# Reading a nanobody interface with XerD

The target is the core-binding domain of XerD, a tyrosine recombinase from Chlamydia pneumoniae. The site is a largely helical surface of hydrophobic, polar and charged side chains, and the binder is a 126-residue nanobody.

Target sequence: QFHTTILEQFSLFLSVDRGLCQQSIAAYRQDISSFLTISAISSPQDISQNSVYIFAEELYRRKEAETTLARRLIALKVFFLFLK

Starting binder: QVQLQESGGGLVQAGGSLRLSCAASGRTSSIDFMGWYRQAPGKEREFVATITGTGPTYYADSVKGRFTISRDNAKNTVYLQMNSLKPEDTAVYYCAALNLFRPGDVTSPAAVYDYWGQGTQVTVSS

This is the structural model for those sequences.
Amino acid sequence: QFHTTILEQFSLFLSVDRGLCQQSIAAYRQDISSFLTISAISSPQDISQNSVYIFAEELYRRKEAETTLARRLIALKVFFLFLK
Amino acid sequence: QVQLQESGGGLVQAGGSLRLSCAASGRTSSIDFMGWYRQAPGKEREFVATITGTGPTYYADSVKGRFTISRDNAKNTVYLQMNSLKPEDTAVYYCAALNLFRPGDVTSPAAVYDYWGQGTQVTVSS
């Protein structure tokens, strides 16, 4: 399944390339899992500025604090670095 | 490359209003979010408001109900309407812009925004 595969690959990137501990990896993994689910990402081609906007809009509708939104946006930038 | 230019700052009495503008130029199609931060003397820079590409807005608790962020896509300009100003609002106000697809080292929270303006002074007298 695309979500499971990409999240495992991302987790490996965080461990090997970034040297993060398991708690940090779990937090990033959860943030990206939320992004993939909320924006209905089923393949790499679904990732776009629009999919980011869909994610941000849903977080707003859930009344997430700005600091939480900022943390999730940081996770997205790290994820997009991994996808390069 | 994106350049941000703030304007509209000044001196105003408590209870008054100001409207700040932030004009973006350069590769503006790469901007996903724009927002405002402020820094009072001797304090850390703090979040004020942000607006996303699809229109949703976010505000710091200290400015909710008094400040409104908006944008004019045709002019690539973001505005901050500041009403019911208090002396505590005195600060340099900075415009910031974010390109989510610009990869970078984001292990520092201060690195979220890619571009910053030079700031505009707002002074609220009692």

All structures and outcomes here are computed predictions that have not been checked by experiment. Residues are numbered sequentially along each chain, without antibody numbering. Mutations are always in the binder, and each trial builds on, and is compared with, the best design so far.

## The CDR3 loop and the edge of CDR2

Trial 1. In F101Q+G104W, binder F101 starts against target S48, Q49, V52 and F80, while binder G104 grazes target L81. How would the pair change the interaction?

Prediction: It would weaken it greatly. The variant cannot be placed reliably on the target. Polar glutamine may fail to replace the ring, or tryptophan may not fit, and the two effects cannot be separated.

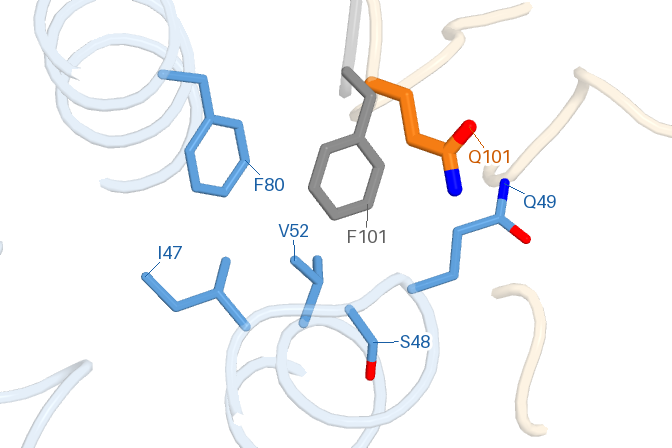
F101Q laid onto the earlier pose, with the old side chain gray, the new one orange, and target I47, S48, Q49, V52 and F80 blue. Throughout, dashed lines are the polar contacts of just the one model drawn; the description keeps to bonds found in a majority of the models.

Trial 2. T57A trims a threonine that only brushes target Y60. Does it make the binder stickier?

Prediction: Yes, stickier in the model, and T57A is carried forward. Alanine is just as peripheral. Binder V112 gains contact with target L73, and binder D32 now hydrogen-bonds to target Y53 through its backbone instead. The local contacts do not explain the gain.

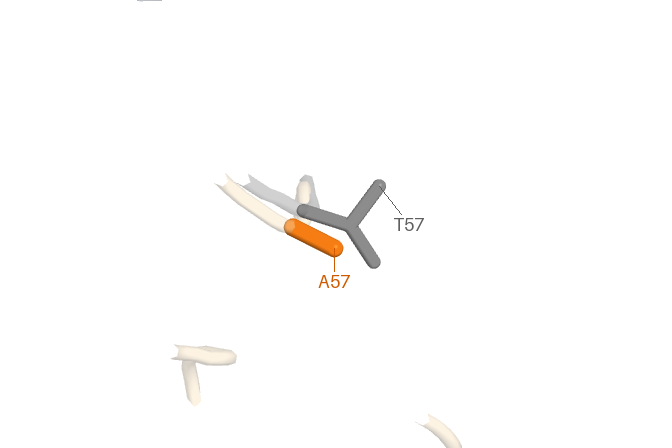
T57A, with no target residue near enough to draw.

## Around target L73

Trial 3. F33L replaces a CDR1 ring resting on target L73. Is this variant a poorer binder than the best design so far?

Prediction: Yes, it is predicted to be far poorer. No dependable bound arrangement emerges. Leucine is also hydrophobic, so the ring's size and flat shape probably matter.

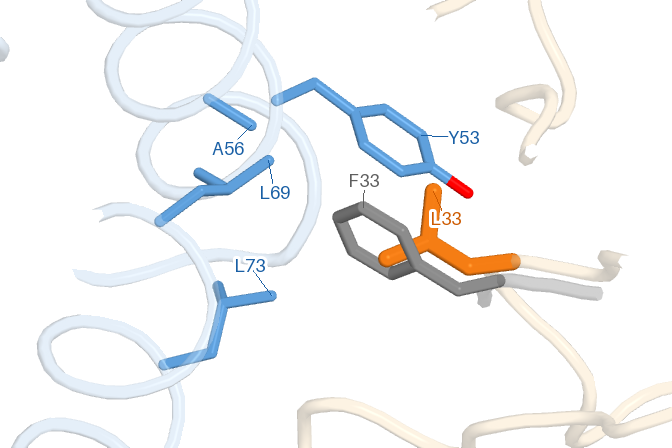
F33L beside target Y53, A56, L69 and L73.

Trial 4. V112L lengthens a CDR3 residue that touches target L73 and I74 and hydrogen-bonds through its backbone to target K77. Can I order it without worrying about losing binding?

Prediction: Yes, binding is expected to improve, and V112L is kept. Leucine retains both hydrophobic contacts, though not the hydrogen bond. Among other shifts, binder F33 reaches target L69, binder L100 reaches target L76, and the binder's S29 backbone bonds to target Q49. The longer side chain may seat the loops better.

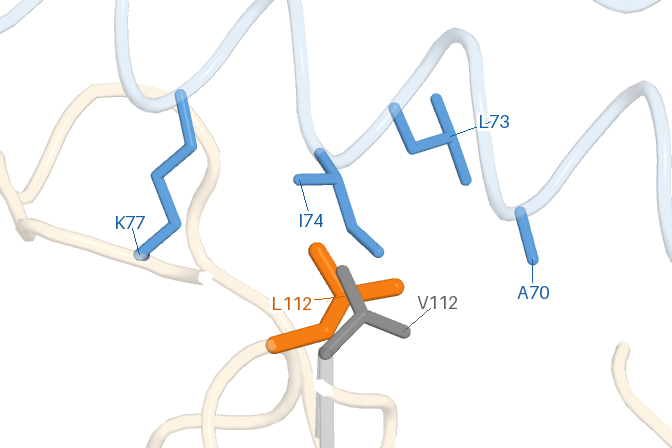
V112L beside target A70, L73, I74 and K77.

Trial 5. L100W enlarges a CDR3 leucine nestled among target V52, L73, L76, K77 and F80. In the model, does it tighten or loosen the complex?

Prediction: It loosens the modelled complex sharply. Tryptophan touches the same residues, but binder F33 loses target L69 and binder F101 loses target I47. Its bulk probably displaces its neighbours.

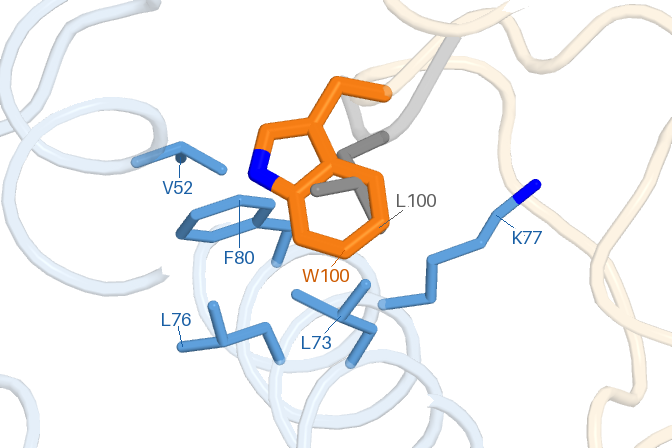
L100W among target V52, L73, L76, K77 and F80.

Trial 6. L112I swaps the leucine lying on target L73 and I74 for its isomer. Is it expected to enhance or reduce affinity?

Prediction: It is expected to reduce it greatly. Isoleucine keeps both contacts, but those that binder S29, F33 and L100 gained in trial 4 disappear. Like valine, isoleucine branches next to the backbone, a shape that may fit poorly here.

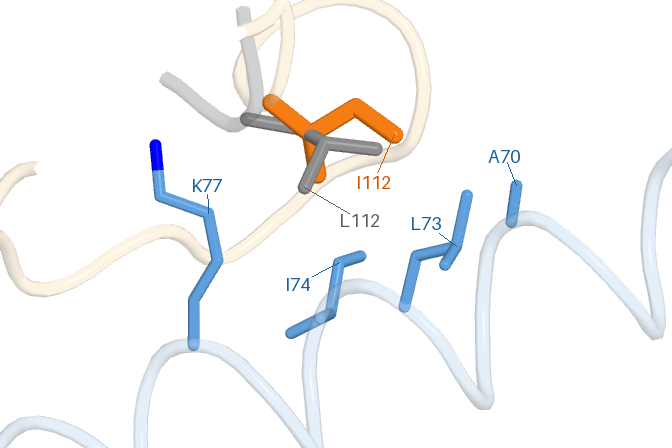
L112I beside target A70, L73, I74 and K77.

Trial 7. F33W+D105E alters the ring on target L69 and L73 and a CDR3 aspartate salt-bridged to target R18. How would this change the interaction?

Prediction: It would weaken it greatly. Tryptophan adds target A56, while glutamate loses the salt bridge and only skims target V78 and L81. Binder P56 and Y58 also lose contacts. The larger ring may disturb CDR2, though neither mutation is tested alone.

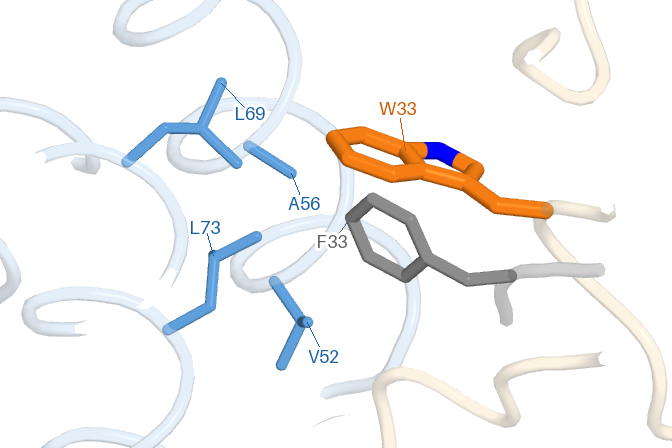
F33W beside target V52, A56, L69 and L73.

## CDR3 near target F80 and R18

Trial 8. F101M+D105M replaces the ring covering target I47, S48, Q49, V52 and F80, and the aspartate paired with target R18. Does it make the binder stickier?

Prediction: No, it is modelled as less sticky. Binder M101 misses target I47 and V52, while binder M105 lies against target R18, V78 and L81 without a salt bridge. Thinner hydrophobic coverage is a plausible cause, but either mutation could contribute.

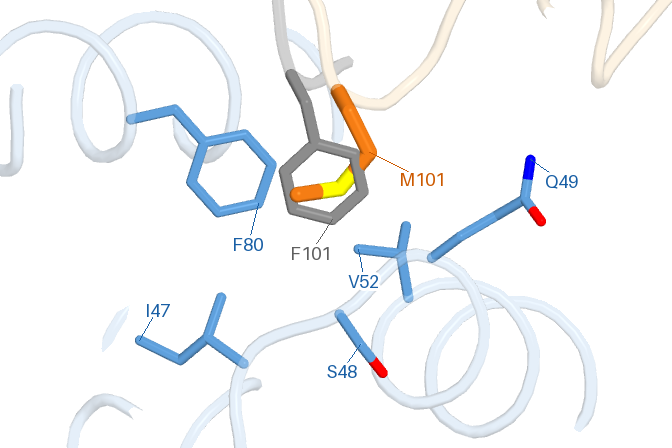
F101M beside target I47, S48, Q49, V52 and F80.

Trial 9. G104S adds a small side chain where glycine lightly meets target K77, V78 and L81. Is this variant a poorer binder?

Prediction: No, it is predicted to be about equivalent, and it is not kept. Serine settles against target K77, suggesting there is room for a small residue but little to gain.

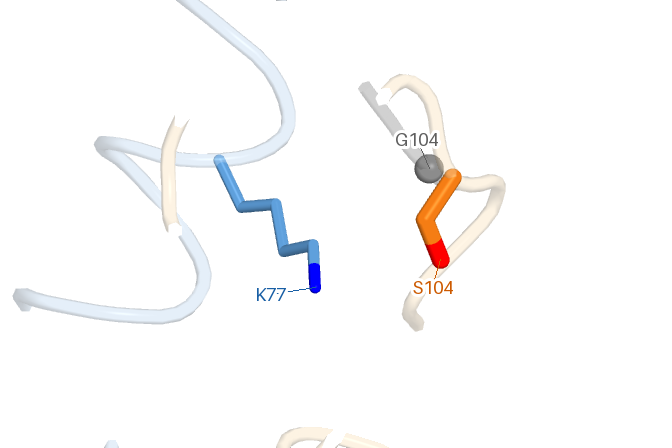
G104S beside target K77.

Trial 10. D105G removes the side chain salt-bridged to target R18. Can I order it without losing binding?

Prediction: Yes, binding is expected to hold steady, and the best design so far stands. Glycine makes no lasting target contact. The salt bridge may be worth little, as is common for charge pairs exposed to water.

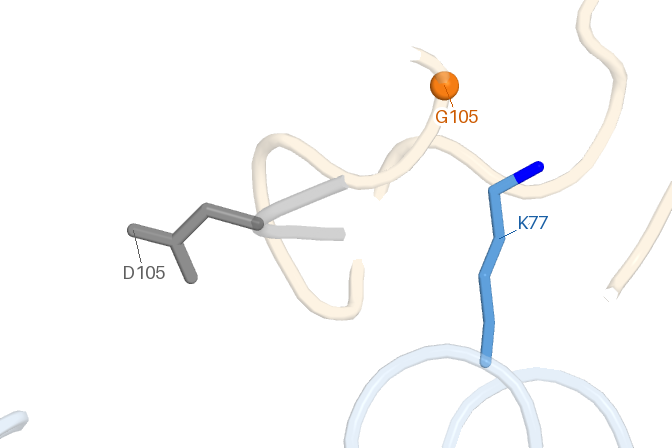
D105G near target K77, with the old binder laid onto the new pose.

Trial 11. G104T+D105G changes both the glycine skimming target K77, V78 and L81 and the aspartate paired with target R18. Does it tighten or loosen the complex?

Prediction: It loosens the modelled complex. Threonine contacts target I74 and K77, bonding backbone to backbone with the latter, and the binder's G105 backbone bonds to target R18. Binder F33, however, loses target L69. Since D105G alone is neutral, the branched threonine, by itself or in this pairing, probably strains the loop.

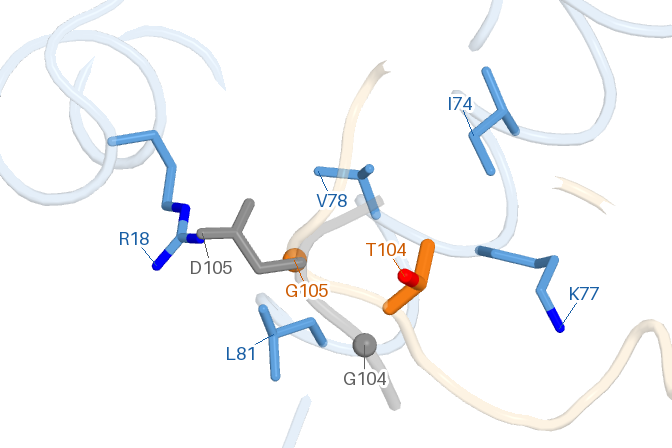
G104T+D105G beside target R18, I74, K77, V78 and L81.

## CDR1 and CDR2 near target E66 and L69

Trial 12. F33G removes the ring lying on target L69 and L73. Is it expected to enhance or reduce affinity?

Prediction: A large reduction is expected. Glycine has no persistent contact with the target and probably leaves a gap over the two leucines.

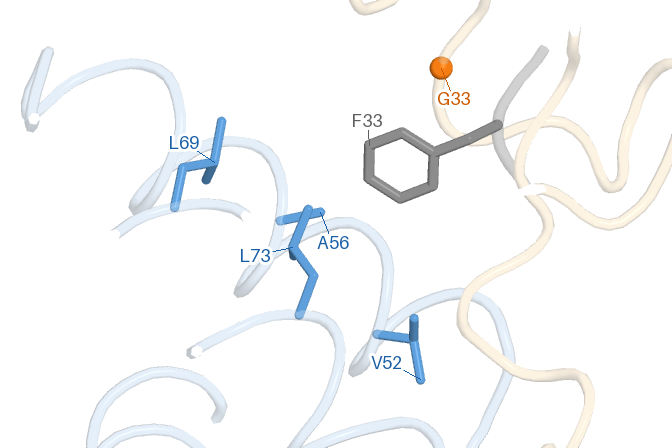
F33G beside target V52, A56, L69 and L73.

Trial 13. Y59I replaces a CDR2 tyrosine in marginal contact with target E66. How would it change the interaction?

Prediction: It likely would not change it, and the mutation is not kept. Isoleucine forms no stable target contact, and the tyrosine apparently contributes little to begin with.

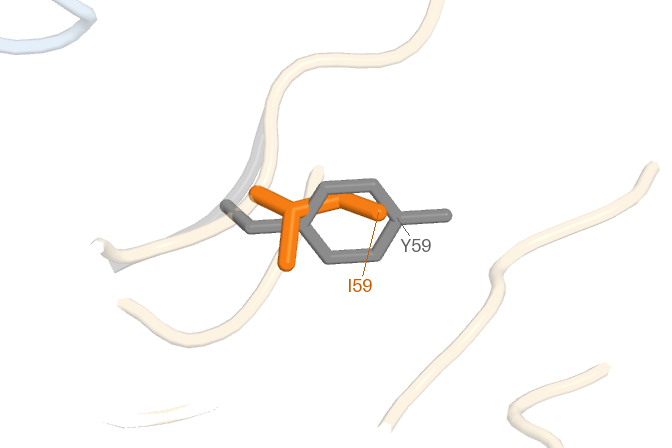
Y59I, with no target residue near enough to draw.

Trial 14. In Y58W+R102Y, binder Y58 starts against target Y60, E66 and L69, hydrogen-bonded to the backbones of target A56 and Y60. The binder's R102 backbone bonds to target K77. Does the pair make the binder stickier?

Prediction: Yes, it is modelled as stickier, and both mutations are carried forward. Tryptophan spreads over target A56, L59, Y60, E66 and L69 and bonds to the target's E64 backbone. Binder Y102 keeps the backbone bond. The broader ring at 58 is a plausible cause, though no trial isolates it.

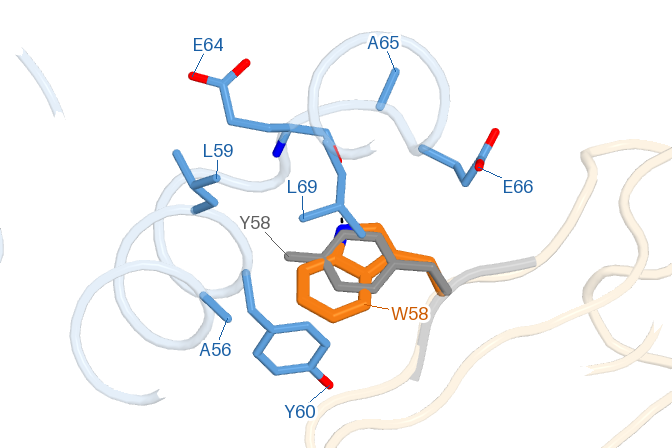
Y58W among target A56, L59, Y60, E64, A65, E66 and L69.

## The helices bearing target I74 and Q49

Trial 15. L112W puts a double ring where leucine meets target A70, L73 and I74. Is this variant a poorer binder?

Prediction: Yes, it is predicted to be far poorer. Tryptophan keeps those partners, but binder N99 loses its backbone bond to target K77 and binder W58 loses target L59. The extra bulk probably shifts the surrounding loops.

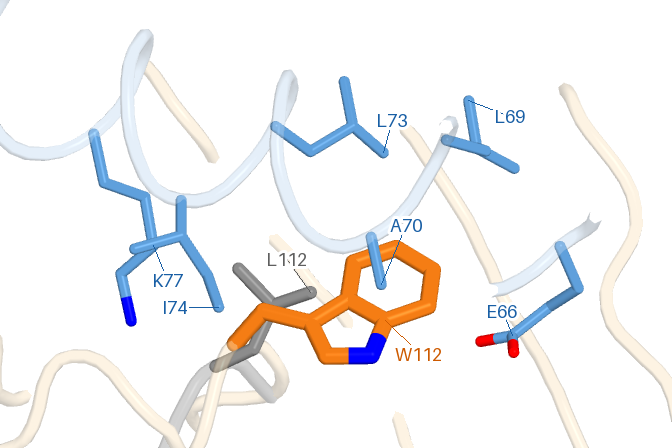
L112W beside target E66, L69, A70, L73, I74 and K77.

Trial 16. G53I+L100D changes a CDR2 glycine grazing target Y53 and the leucine among target V52, L73, L76, K77 and F80. Can I order it without losing binding?

Prediction: No, binding is expected to drop. The binder shifts position, with isoleucine against target Y53 and aspartate only brushing target Q49. Burying a charge in a hydrophobic patch is costly and may explain this, although G53I could contribute.

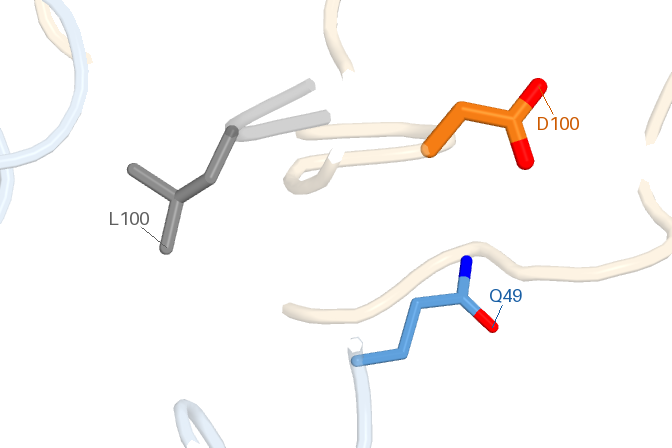
L100D near target Q49, with the old binder laid onto the new pose.

Trial 17. D32S+Y102L alters a CDR1 aspartate hydrogen-bonded to target Q49 and the tyrosine whose backbone bonds to target K77. Does it tighten or loosen the complex?

Prediction: Neither; the modelled complex is about as tight, and the pair is not kept. Serine preserves the bond to target Q49, while leucine only grazes target K77. Neither the charge at 32 nor the ring at 102 seems essential.

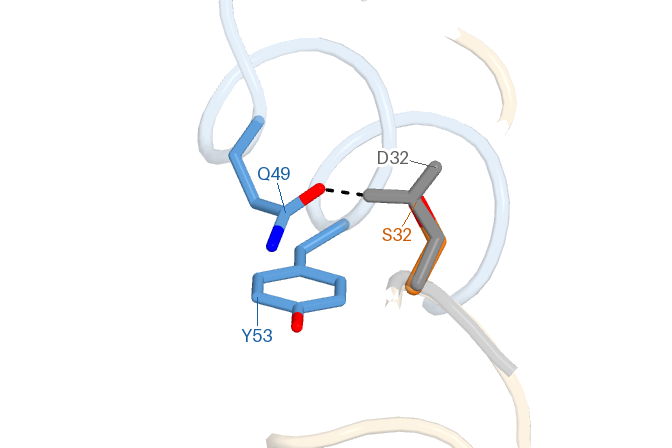
D32S beside target Q49 and Y53.

Trial 18. L112Y substitutes tyrosine for the leucine on target A70, L73 and I74. Is it expected to enhance or reduce affinity?

Prediction: It is expected to reduce it. Tyrosine misses target L73, and binder N99 and W58 suffer the same losses as with L112W. A rigid ring seems to fit this spot less well than leucine.

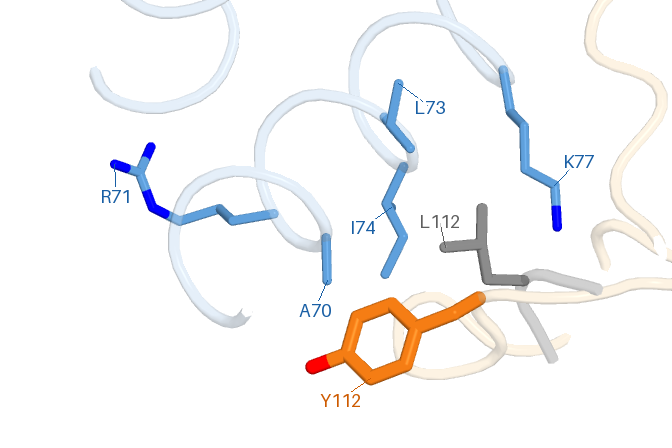
L112Y beside target A70, R71, L73, I74 and K77.

## The whole interface

The best design overall comes from trial 14 and carries T57A+Y58W+R102Y+V112L. It is predicted to bind far better than the starting design, and its interface is modelled with confidence.

Final binder: QVQLQESGGGLVQAGGSLRLSCAASGRTSSIDFMGWYRQAPGKEREFVATITGTGPAWYADSVKGRFTISRDNAKNTVYLQMNSLKPEDTAVYYCAALNLFYPGDVTSPAALYDYWGQGTQVTVSS

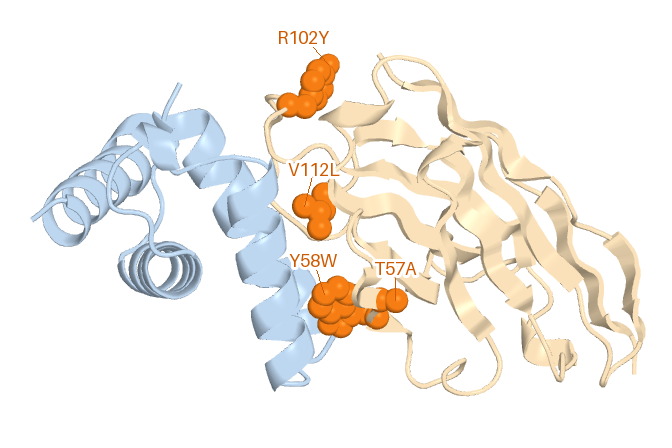
The final complex, with the target pale blue, the binder pale orange, and side chains that differ from the start as orange spheres.

## What this target wants

The predictions favor closely fitted hydrophobic side chains around target L73: phenylalanine at binder position 33 and leucines at 100 and 112. On evidence from paired mutations, they also favor binder F101 over target V52 and F80, and binder W58 against target Y60 and L69. Alanine is preferred to threonine at binder 57, for unclear reasons. Hydrogen bonds to target Q49 and K77 accompany this core, while binder positions 32, 59, 102 and 105 tolerate some change.

The predictions argue against shrinking binder F33, enlarging binder L100, or placing aromatic or beta-branched residues at 112. Less directly, they disfavor tryptophan at 33, a charge at 100 and anything larger than serine at 104. Above all, they favor matching the shape of the surface, since a side chain can keep all its target partners and still lower predicted binding.